Biochemist: The target is an F-box associated domain-containing protein from Caenorhabditis remanei: MDGREIMMFKSSLTSNNIDTFLKHWLAGGSPRLKLFSAKTINFDLDALFADINVVFVEGLRQYTSPFQIKYRFSFGYDLRREDGVTATVFYRPDGETIIAVWPEIVCYC

The starting design is a 93-residue minibinder: SNYTDEEVLEALLKLMEKYFGDKAKKAVKAIKKNGKLTKEKLKKGNIKLFLKVGKDTLMIKMSKDDFEDIMKGNVDEADEAIAAALMLLAMAN

Modelled complex:
């Protein structure tokens, strides 16, 4: 089992704070992060993806974390790092924001 | 576990200092003064850490091997995510 799962309950955490965390991840930080979730106050989709290129994808998908947390979601915002690692960001009606990092594909070249 | 809650907390504070240096100074003080850490074993030897600061809580799940590496100071870029989350936990309201 390899990876990190992080869940944060903080009364002042904002979508802007998560945007900063996403930028850290996109720059190559947190290379073994698999799942991050956080409750937010005053959820703001524009702030969440400020200065981040995302691809909106519709369709039912399921993510199972290394520690067996399962999510199903009908849409999400896909991110790709320069090294090819992908993640999906989705949120719940209460403003909980989830970053799910997909498993890497091992090249057999 | 071979480690007390205080020893685990100190290892996390060292992780913050490693990745954020002087920027972590205030956050480290706040967590050291007000933080309460609890460790739980999960299935297959995995570890769950809870760090509570006031009414805020950070929960981290990792493998036993990754936990042991952090405790021994054998950290890599993967542990930077934990340090970043600790910085978020320490932010003032």
């Amino acid at each position: 089992m390899d990876g990190r799962e992080i869940m944060m309950f903080k009364s002042s955490l904002t979508s802007n704070n998560i945007d900063t965390f996403l930028k850290h991840w996109l720059a190559g930080g947190s290379p073994r992060l698999k799942l991050f979730s956080a409750k937010t106050i005053n959820f703001d989709l524009d702030a969440l993806f400020a200065d981040i290129n995302v691809v909106f994808v519709e369709g039912l998908r399921q993510y199972t974390s290394p520690f067996q947390i399962k999510y199903r979601f009908s849409f999400g915002y896909d991110l790709r790092r320069e090294d090819g690692v992908t993640a999906t960001v989705f949120y719940r009606p209460d403003g909980e924001t989830i970053i799910a990092v997909w498993p890497e594909i091992v090249c057999y070249c | 576990s071979n480690y007390t809650d205080e020893e685990v907390l100190e290892a996390l504070l060292k992780l913050m200092e490693k990745y954020f240096g002087d920027k972590a100074k205030k956050a480290v003080k706040a967590i050291k003064k007000n933080g309460k850490l609890t460790k739980e074993k999960l299935k297959k030897g995995n570890i769950k850490l809870f760090l509570k600061v006031g009414k805020d809580t950070l929960m981290i799940k990792m493998s036993k091997d990754d936990f042991e590496d952090i405790m021994k100071g054998n950290v890599d870029e993967a542990d930077e995510a934990i340090a970043a989350a600790l910085m978020l936990l320490a932010m003032a309201n």

How does it sit?

Structural biologist: Its third strand pairs with the target's Glu5, Met7 and Phe9. Its fourth helix lies against the target's Ile6, Met8, Phe21 and His24, while its aspartates meet the target's Arg4, Lys10 and Arg32. The structures, and whether a change helps, harms or preserves binding, are computed rather than measured. Changed residues are always the binder's, and the partners they touch are the target's.

Biochemist: The first variant changes Asp76 to Gln and Asp79 to Tyr, residues salt-bridged to Arg32 and Arg4 respectively. What is the impact on binding?

Structural biologist: Predicted strength decreases. Gln76 finds no stable partner, and Tyr79 only rests against Arg4. The arginines probably need negative charge opposite them. The start remains the working design.

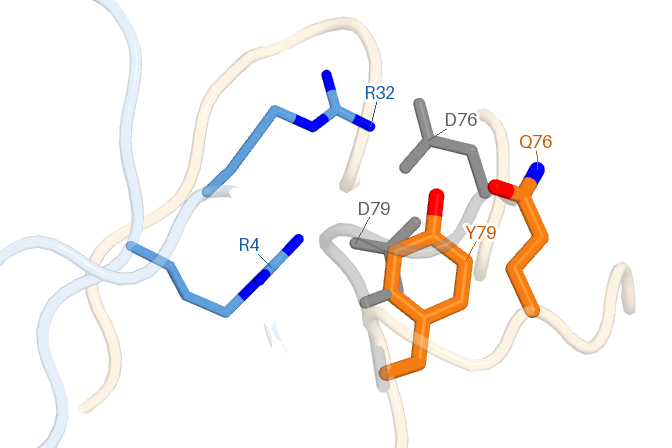
Asp76 to Gln and Asp79 to Tyr beside Arg4 and Arg32, with old side chains gray, new ones orange and target residues blue. In every panel, a dashed line is a polar contact in that particular model; the text goes by what most predictions agree on, which may be fewer bonds.

Biochemist: Is binding lower or higher after Met59 to Val, Glu77 to Tyr and Asp79 to Ser? These contact Met7, Pro31 and Arg4, in that order.

Structural biologist: Lower, in the prediction. Val59 keeps the strand pairing and adds Phe9, and Tyr77 still touches Pro31. Ser79 loses the salt bridge, the likeliest cost.

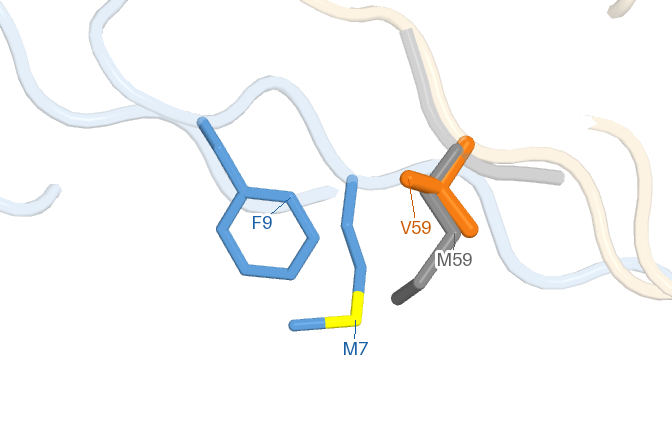
Met59 to Val beside the target's Met7 and Phe9.

Biochemist: Thr57 pairs with Phe9, loop residue Ser63 grazes Phe67, and Leu89 sits on Met8. Do Thr57 to Glu, Ser63 to Gly and Leu89 to Glu undermine the working design?

Structural biologist: No, the variant is predicted to keep pace, though it isn't adopted. Glu57 gains a salt bridge to Lys10 while Glu89 largely leaves Met8, so gain and loss may cancel.

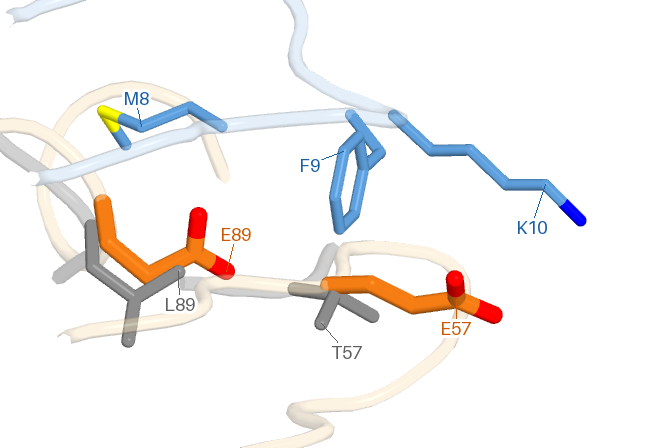
Thr57 to Glu and Leu89 to Glu near the target's Met8, Phe9 and Lys10.

Biochemist: How do Asp56 to Glu and Ser63 to Leu alter recognition? Asp56 bridges to Lys10, and Ser63 is peripheral.

Structural biologist: Modelled recognition worsens. No reliable bound arrangement emerges, so contacts cannot explain why.

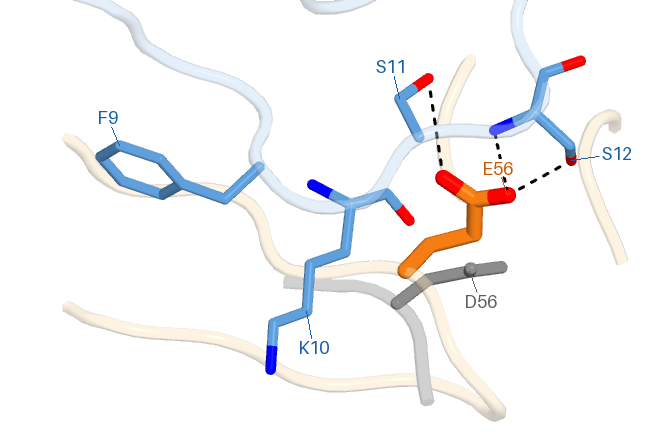
Asp56 to Glu near the target's Lys10 and Ser11.

Biochemist: What comes of Ile70 to Ser, Ile82 to Leu and Leu88 to Phe? Ile70 brushes Arg4, Ile82 rests on it, and Leu88 contacts Met8, Leu13 and Phe21.

Structural biologist: Predicted strength is about the same, so the start stays. Phe88 keeps those hydrophobic partners. Ser70 hydrogen-bonds to Arg4, perhaps offsetting that arginine's lost contacts with the binder's Asp66 and position 82.

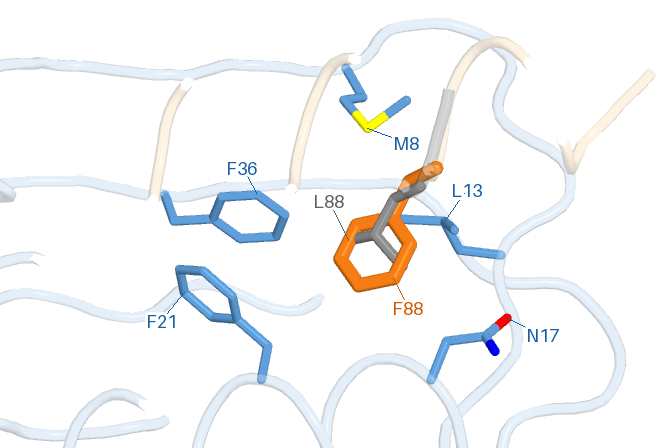
Leu88 to Phe among the target's Met8, Leu13 and Phe21.

Biochemist: On the fourth helix, Ala84 touches Phe21 and Leu89 touches Met8. Is binding lower or higher with Ala84 to Leu and Leu89 to Phe?

Structural biologist: Higher, as computed, and this becomes the working design. Leu84 reaches His24 as well as Phe21, and Phe89 stays on Met8. Larger hydrophobic side chains probably bury more surface, though neither is tested alone.

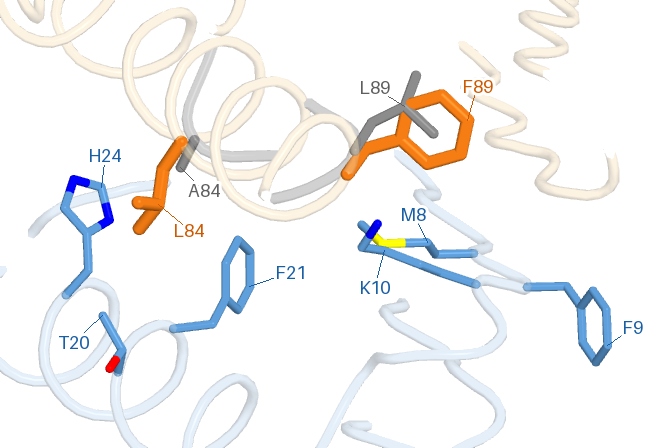
Ala84 to Leu and Leu89 to Phe near the target's Met8, Phe21 and His24.

Biochemist: Lys55 skims Phe9 and Ser11, Lys61 pairs with Glu5 and lies on Phe67, and Phe89 covers Met8. Do Lys55 to Glu, Lys61 to Ala and Phe89 to Ala undermine that design?

Structural biologist: Yes, severely, by the prediction. Ala61 keeps both contacts, but Ala89 hardly reaches Met8, and the binder's Asp56 loses its bridge to Lys10. Uncovering Met8 may be part of the cost.

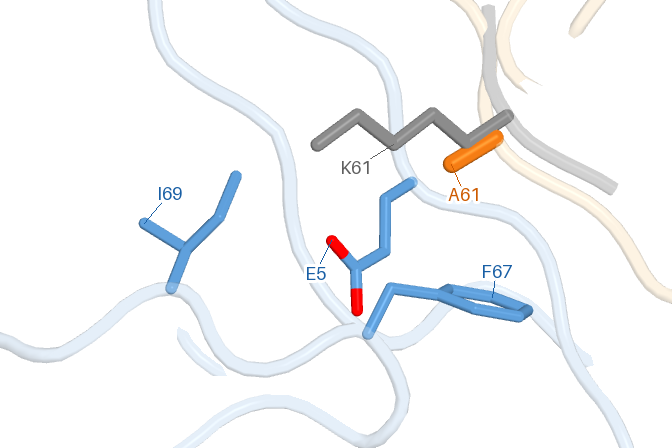
Lys61 to Ala beside the target's Glu5, Phe67 and Ile69.

Biochemist: How does recognition respond to Ala81 to Gly, Leu84 to Asn and Phe89 to Ala? Ala81 touches Phe21 and Ser30, Leu84 Phe21 and His24, and Phe89 Met8.

Structural biologist: It is predicted to worsen sharply. Gly81 makes only glancing contact, Asn84 loses His24, and Ala89 falls short of Met8. The helix sheds hydrophobic surface, and glycine may also destabilise it.

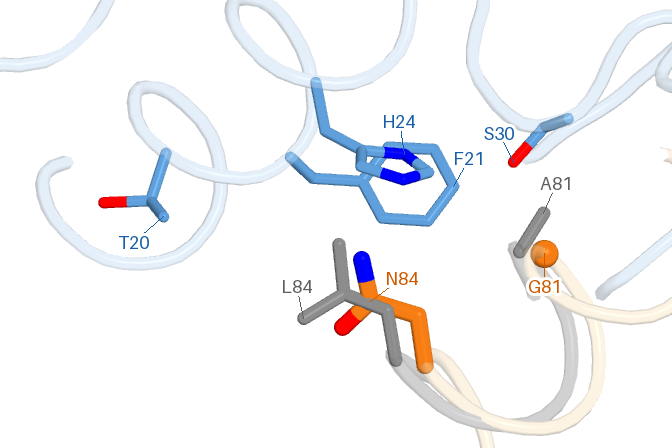
Ala81 to Gly and Leu84 to Asn near the target's Phe21, His24 and Ser30.

Biochemist: What is the impact of Lys61 to His, at Glu5 and Phe67, with Phe89 to Ile, at Met8?

Structural biologist: Predicted strength decreases. His61 keeps both partners, whereas Ile89 scarcely meets Met8 and the Lys10 bridge again goes. A shorter, branched side chain may not substitute for the ring.

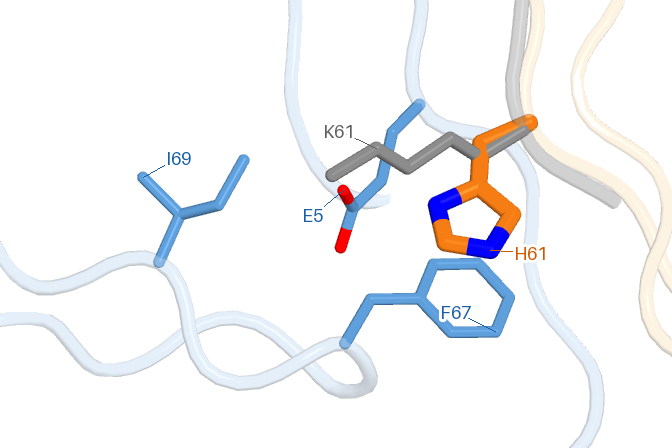
Lys61 to His beside the target's Glu5 and Phe67.

Biochemist: Is binding lower or higher after Lys61 to Glu, Ala78 to Gly and Leu84 to Ala? Lys61 faces Glu5, Ala78 contacts Arg4, Pro31 and Arg32, and Leu84 meets Phe21 and His24.

Structural biologist: The model says lower. Ala84 keeps its partners, but Gly78 loosens all its contacts and Glu61 puts negative charge beside Glu5. Either could be responsible.

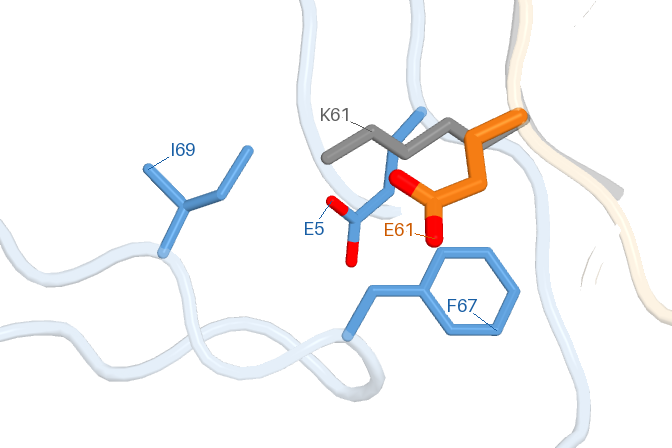
Lys61 to Glu beside the target's Glu5 and Phe67.

Biochemist: Lys44 has no stable partner, Asp56 holds Lys10 and Ser11, and Leu88 now touches Asn17 and Phe21. Do Lys44 to Asn, Asp56 to Val and Leu88 to Met undermine anything?

Structural biologist: No, predicted binding holds level, and the working design stands. Val56 trades the salt bridge for packing against Met8 and Ser11, while Met88 adds Leu13 and Phe36. That bridge looks replaceable.

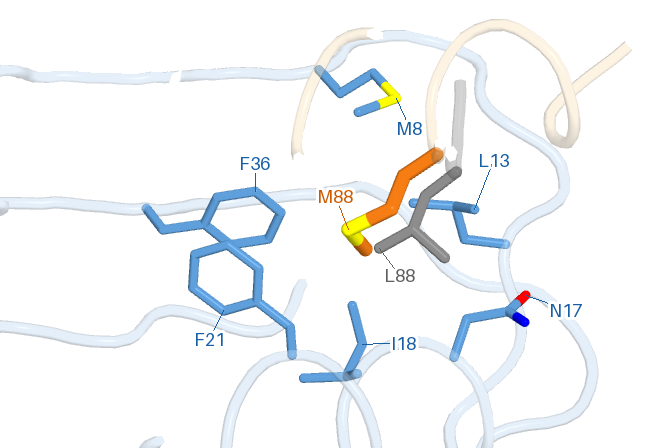
Leu88 to Met among the target's Leu13, Asn17, Phe21 and Phe36.

Biochemist: How do Lys61 to Tyr, Leu88 to Met and Asn93 to Gln alter recognition? The originals contact Glu5 and Phe67, Asn17 and Phe21, and Ser12, respectively.

Structural biologist: Computed recognition is essentially unchanged, so none is kept. Tyr61 spreads onto Met7 and Ile69, and Met88 reaches Leu13, but Gln93 loses the hydrogen bond to Ser12. Extra contacts need not bring a net gain.

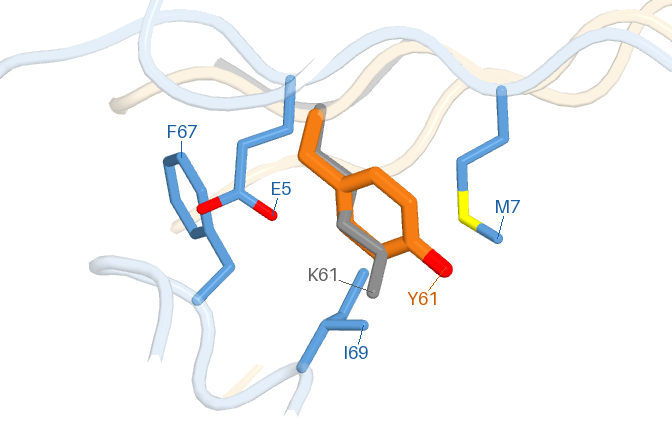
Lys61 to Tyr near the target's Glu5, Met7, Phe67 and Ile69.

Biochemist: Asp76 bridges to Arg32, and Leu84 lies on Phe21 and His24. What do Asp76 to Glu and Leu84 to Gly do?

Structural biologist: Predicted strength is about the same, and the working design stays. Glu76 loses the bridge and Gly84 nearly leaves Phe21. The binder's Ala81 and Leu88 gain Leu33 and Met8, perhaps compensating, but neither original contact seems essential.

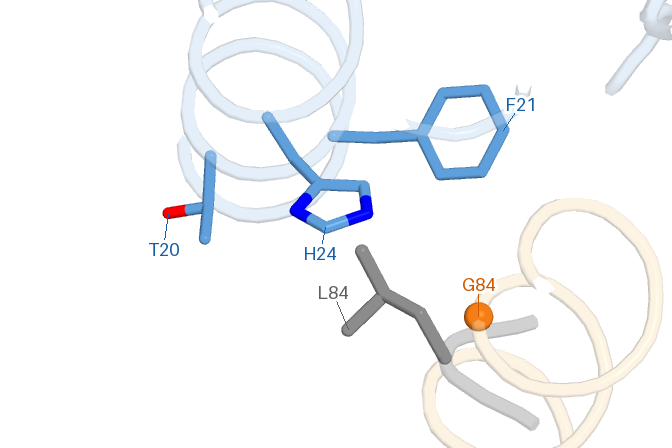
Leu84 to Gly beside the target's Thr20, Phe21 and His24.

Biochemist: Is binding lower or higher with Asp56 to Val, Met59 to Val and Ala81 to Leu? Asp56 holds Lys10 and Ser11, Met59 lies on Met7, and Ala81 touches Phe21 and Ser30.

Structural biologist: Higher, by the prediction, giving a new working design. Leu81 nestles among Phe21, His24, Trp25 and Leu33, plausibly filling hydrophobic space that alanine leaves empty. Val56 rests on Ser11, and Val59, well suited to a strand, packs against Phe9.

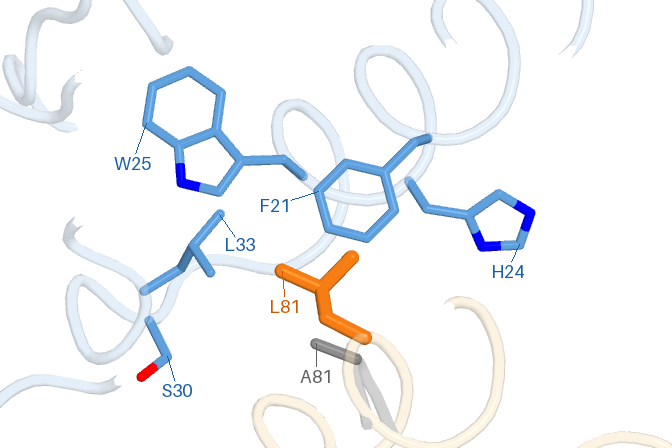
Ala81 to Leu among the target's Phe21, His24, Trp25 and Leu33.

Biochemist: Do Val59 to Met and Leu81 to Ala undermine it? Those residues sit on Phe9 and in that aromatic cluster.

Structural biologist: Yes, predicted binding falls. Met59 contacts both Met7 and Phe9, but Ala81 retreats to Ser30. This suggests the pair, rather than Val56, supplies the gain, with Leu81 the likelier source.

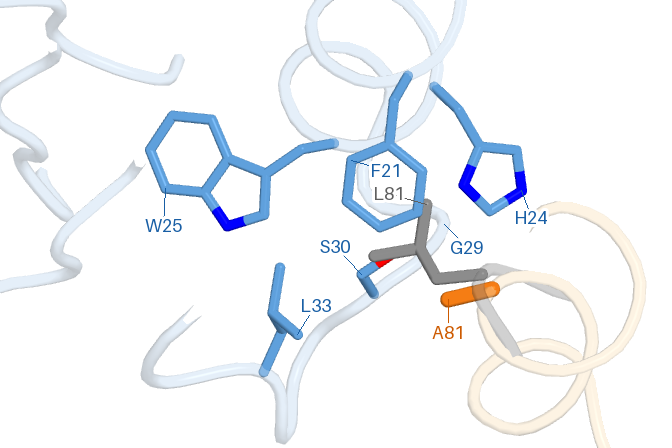
Leu81 to Ala near the target's Phe21, Trp25, Ser30 and Leu33.

Biochemist: Lys61 meets Glu5 and Phe67, Asp66 bridges to Arg4 and Arg32, and Ala92's backbone bonds to Ser12. How do Lys61 to Gln, Asp66 to Tyr and Ala92 to Lys alter recognition?

Structural biologist: Modelled recognition worsens greatly, leaving no trustworthy placement. Losing Asp66's charge is a plausible cause, but there are no reliable contacts to check.

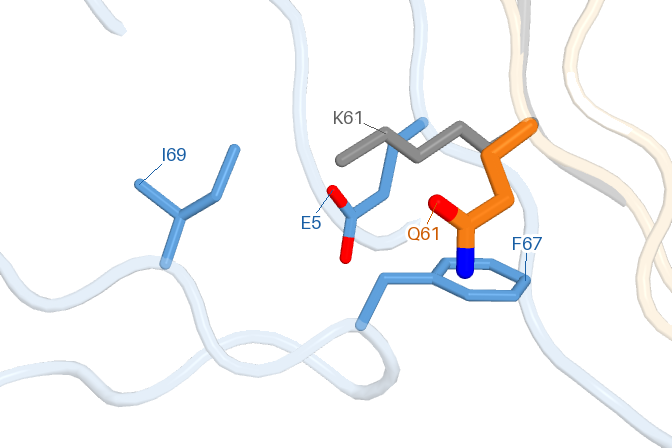
Lys61 to Gln, overlaid on the earlier design's pose, near the target's Glu5 and Phe67.

Biochemist: What is the impact of Leu42 to Ala, Asp66 to Lys and Asp79 to Asn? Leu42 touches Phe67, and both aspartates bridge to Arg4 and Arg32.

Structural biologist: Predicted strength drops steeply, and the bound arrangement is again uncertain. Removing both acids and putting lysine near the arginines probably turns attraction into repulsion.

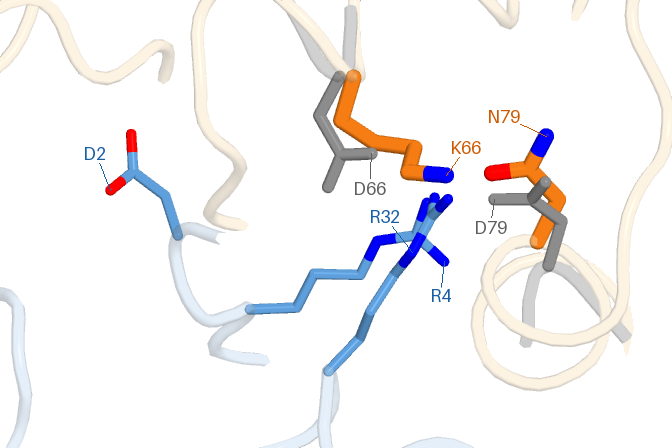
Asp66 to Lys and Asp79 to Asn, overlaid on the earlier design's pose, near the target's Arg4 and Arg32.

Biochemist: Is binding lower or higher after Leu88 to Phe, at Asn17 and Phe21, and Ala92 to Ser, at Ser12?

Structural biologist: Neither; it is predicted to be essentially the same, so neither change is kept. Phe88 gains Leu13 and Thr20 but loses Phe21. Ser92 adds hydrogen bonds to Ser12, which may do little more than replace bonds to water.

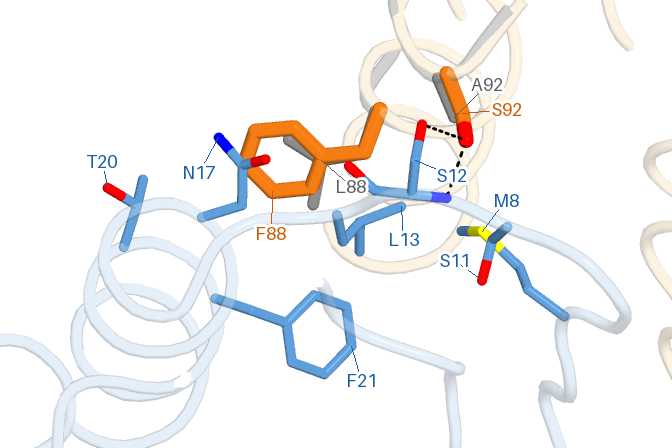
Leu88 to Phe and Ala92 to Ser near the target's Ser12, Leu13, Asn17 and Phe21.

Biochemist: Which design is best overall?

Structural biologist: The one carrying Val56, Val59, Leu81, Leu84 and Phe89, predicted to bind far better than the start, with a confidently modelled interface: SNYTDEEVLEALLKLMEKYFGDKAKKAVKAIKKNGKLTKEKLKKGNIKLFLKVGKVTLVIKMSKDDFEDIMKGNVDEADELIALALMLFAMAN

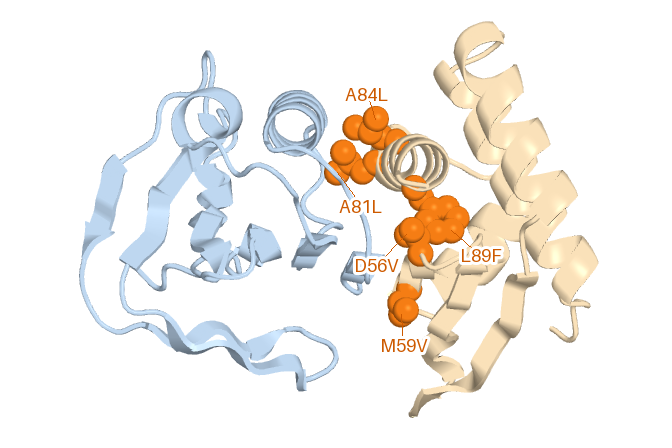
The final complex, with the target pale blue, the binder pale orange and side chains that differ from the start as orange spheres.

Biochemist: What does this target want from a binder?

Structural biologist: The predictions favor a strand paired through binder positions 57, 59 and 61, beside a hydrophobic helix face. That face does best with leucine at 81, against the target's Phe21, Trp25 and Leu33, and phenylalanine at 89, over its Met8. Binder position 88 accepts leucine, methionine or phenylalanine, and 84 is more forgiving than its contacts suggest. The predictions also favor Asp66 and Asp79 opposite the target's Arg4 and Arg32, while the salt bridges from binder positions 56 and 76 seem dispensable.

They argue against removing Asp66 or Asp79, shrinking 81 or 89, or placing an acid opposite the target's Glu5. Because every variant combines changes, each of these preferences remains an inference.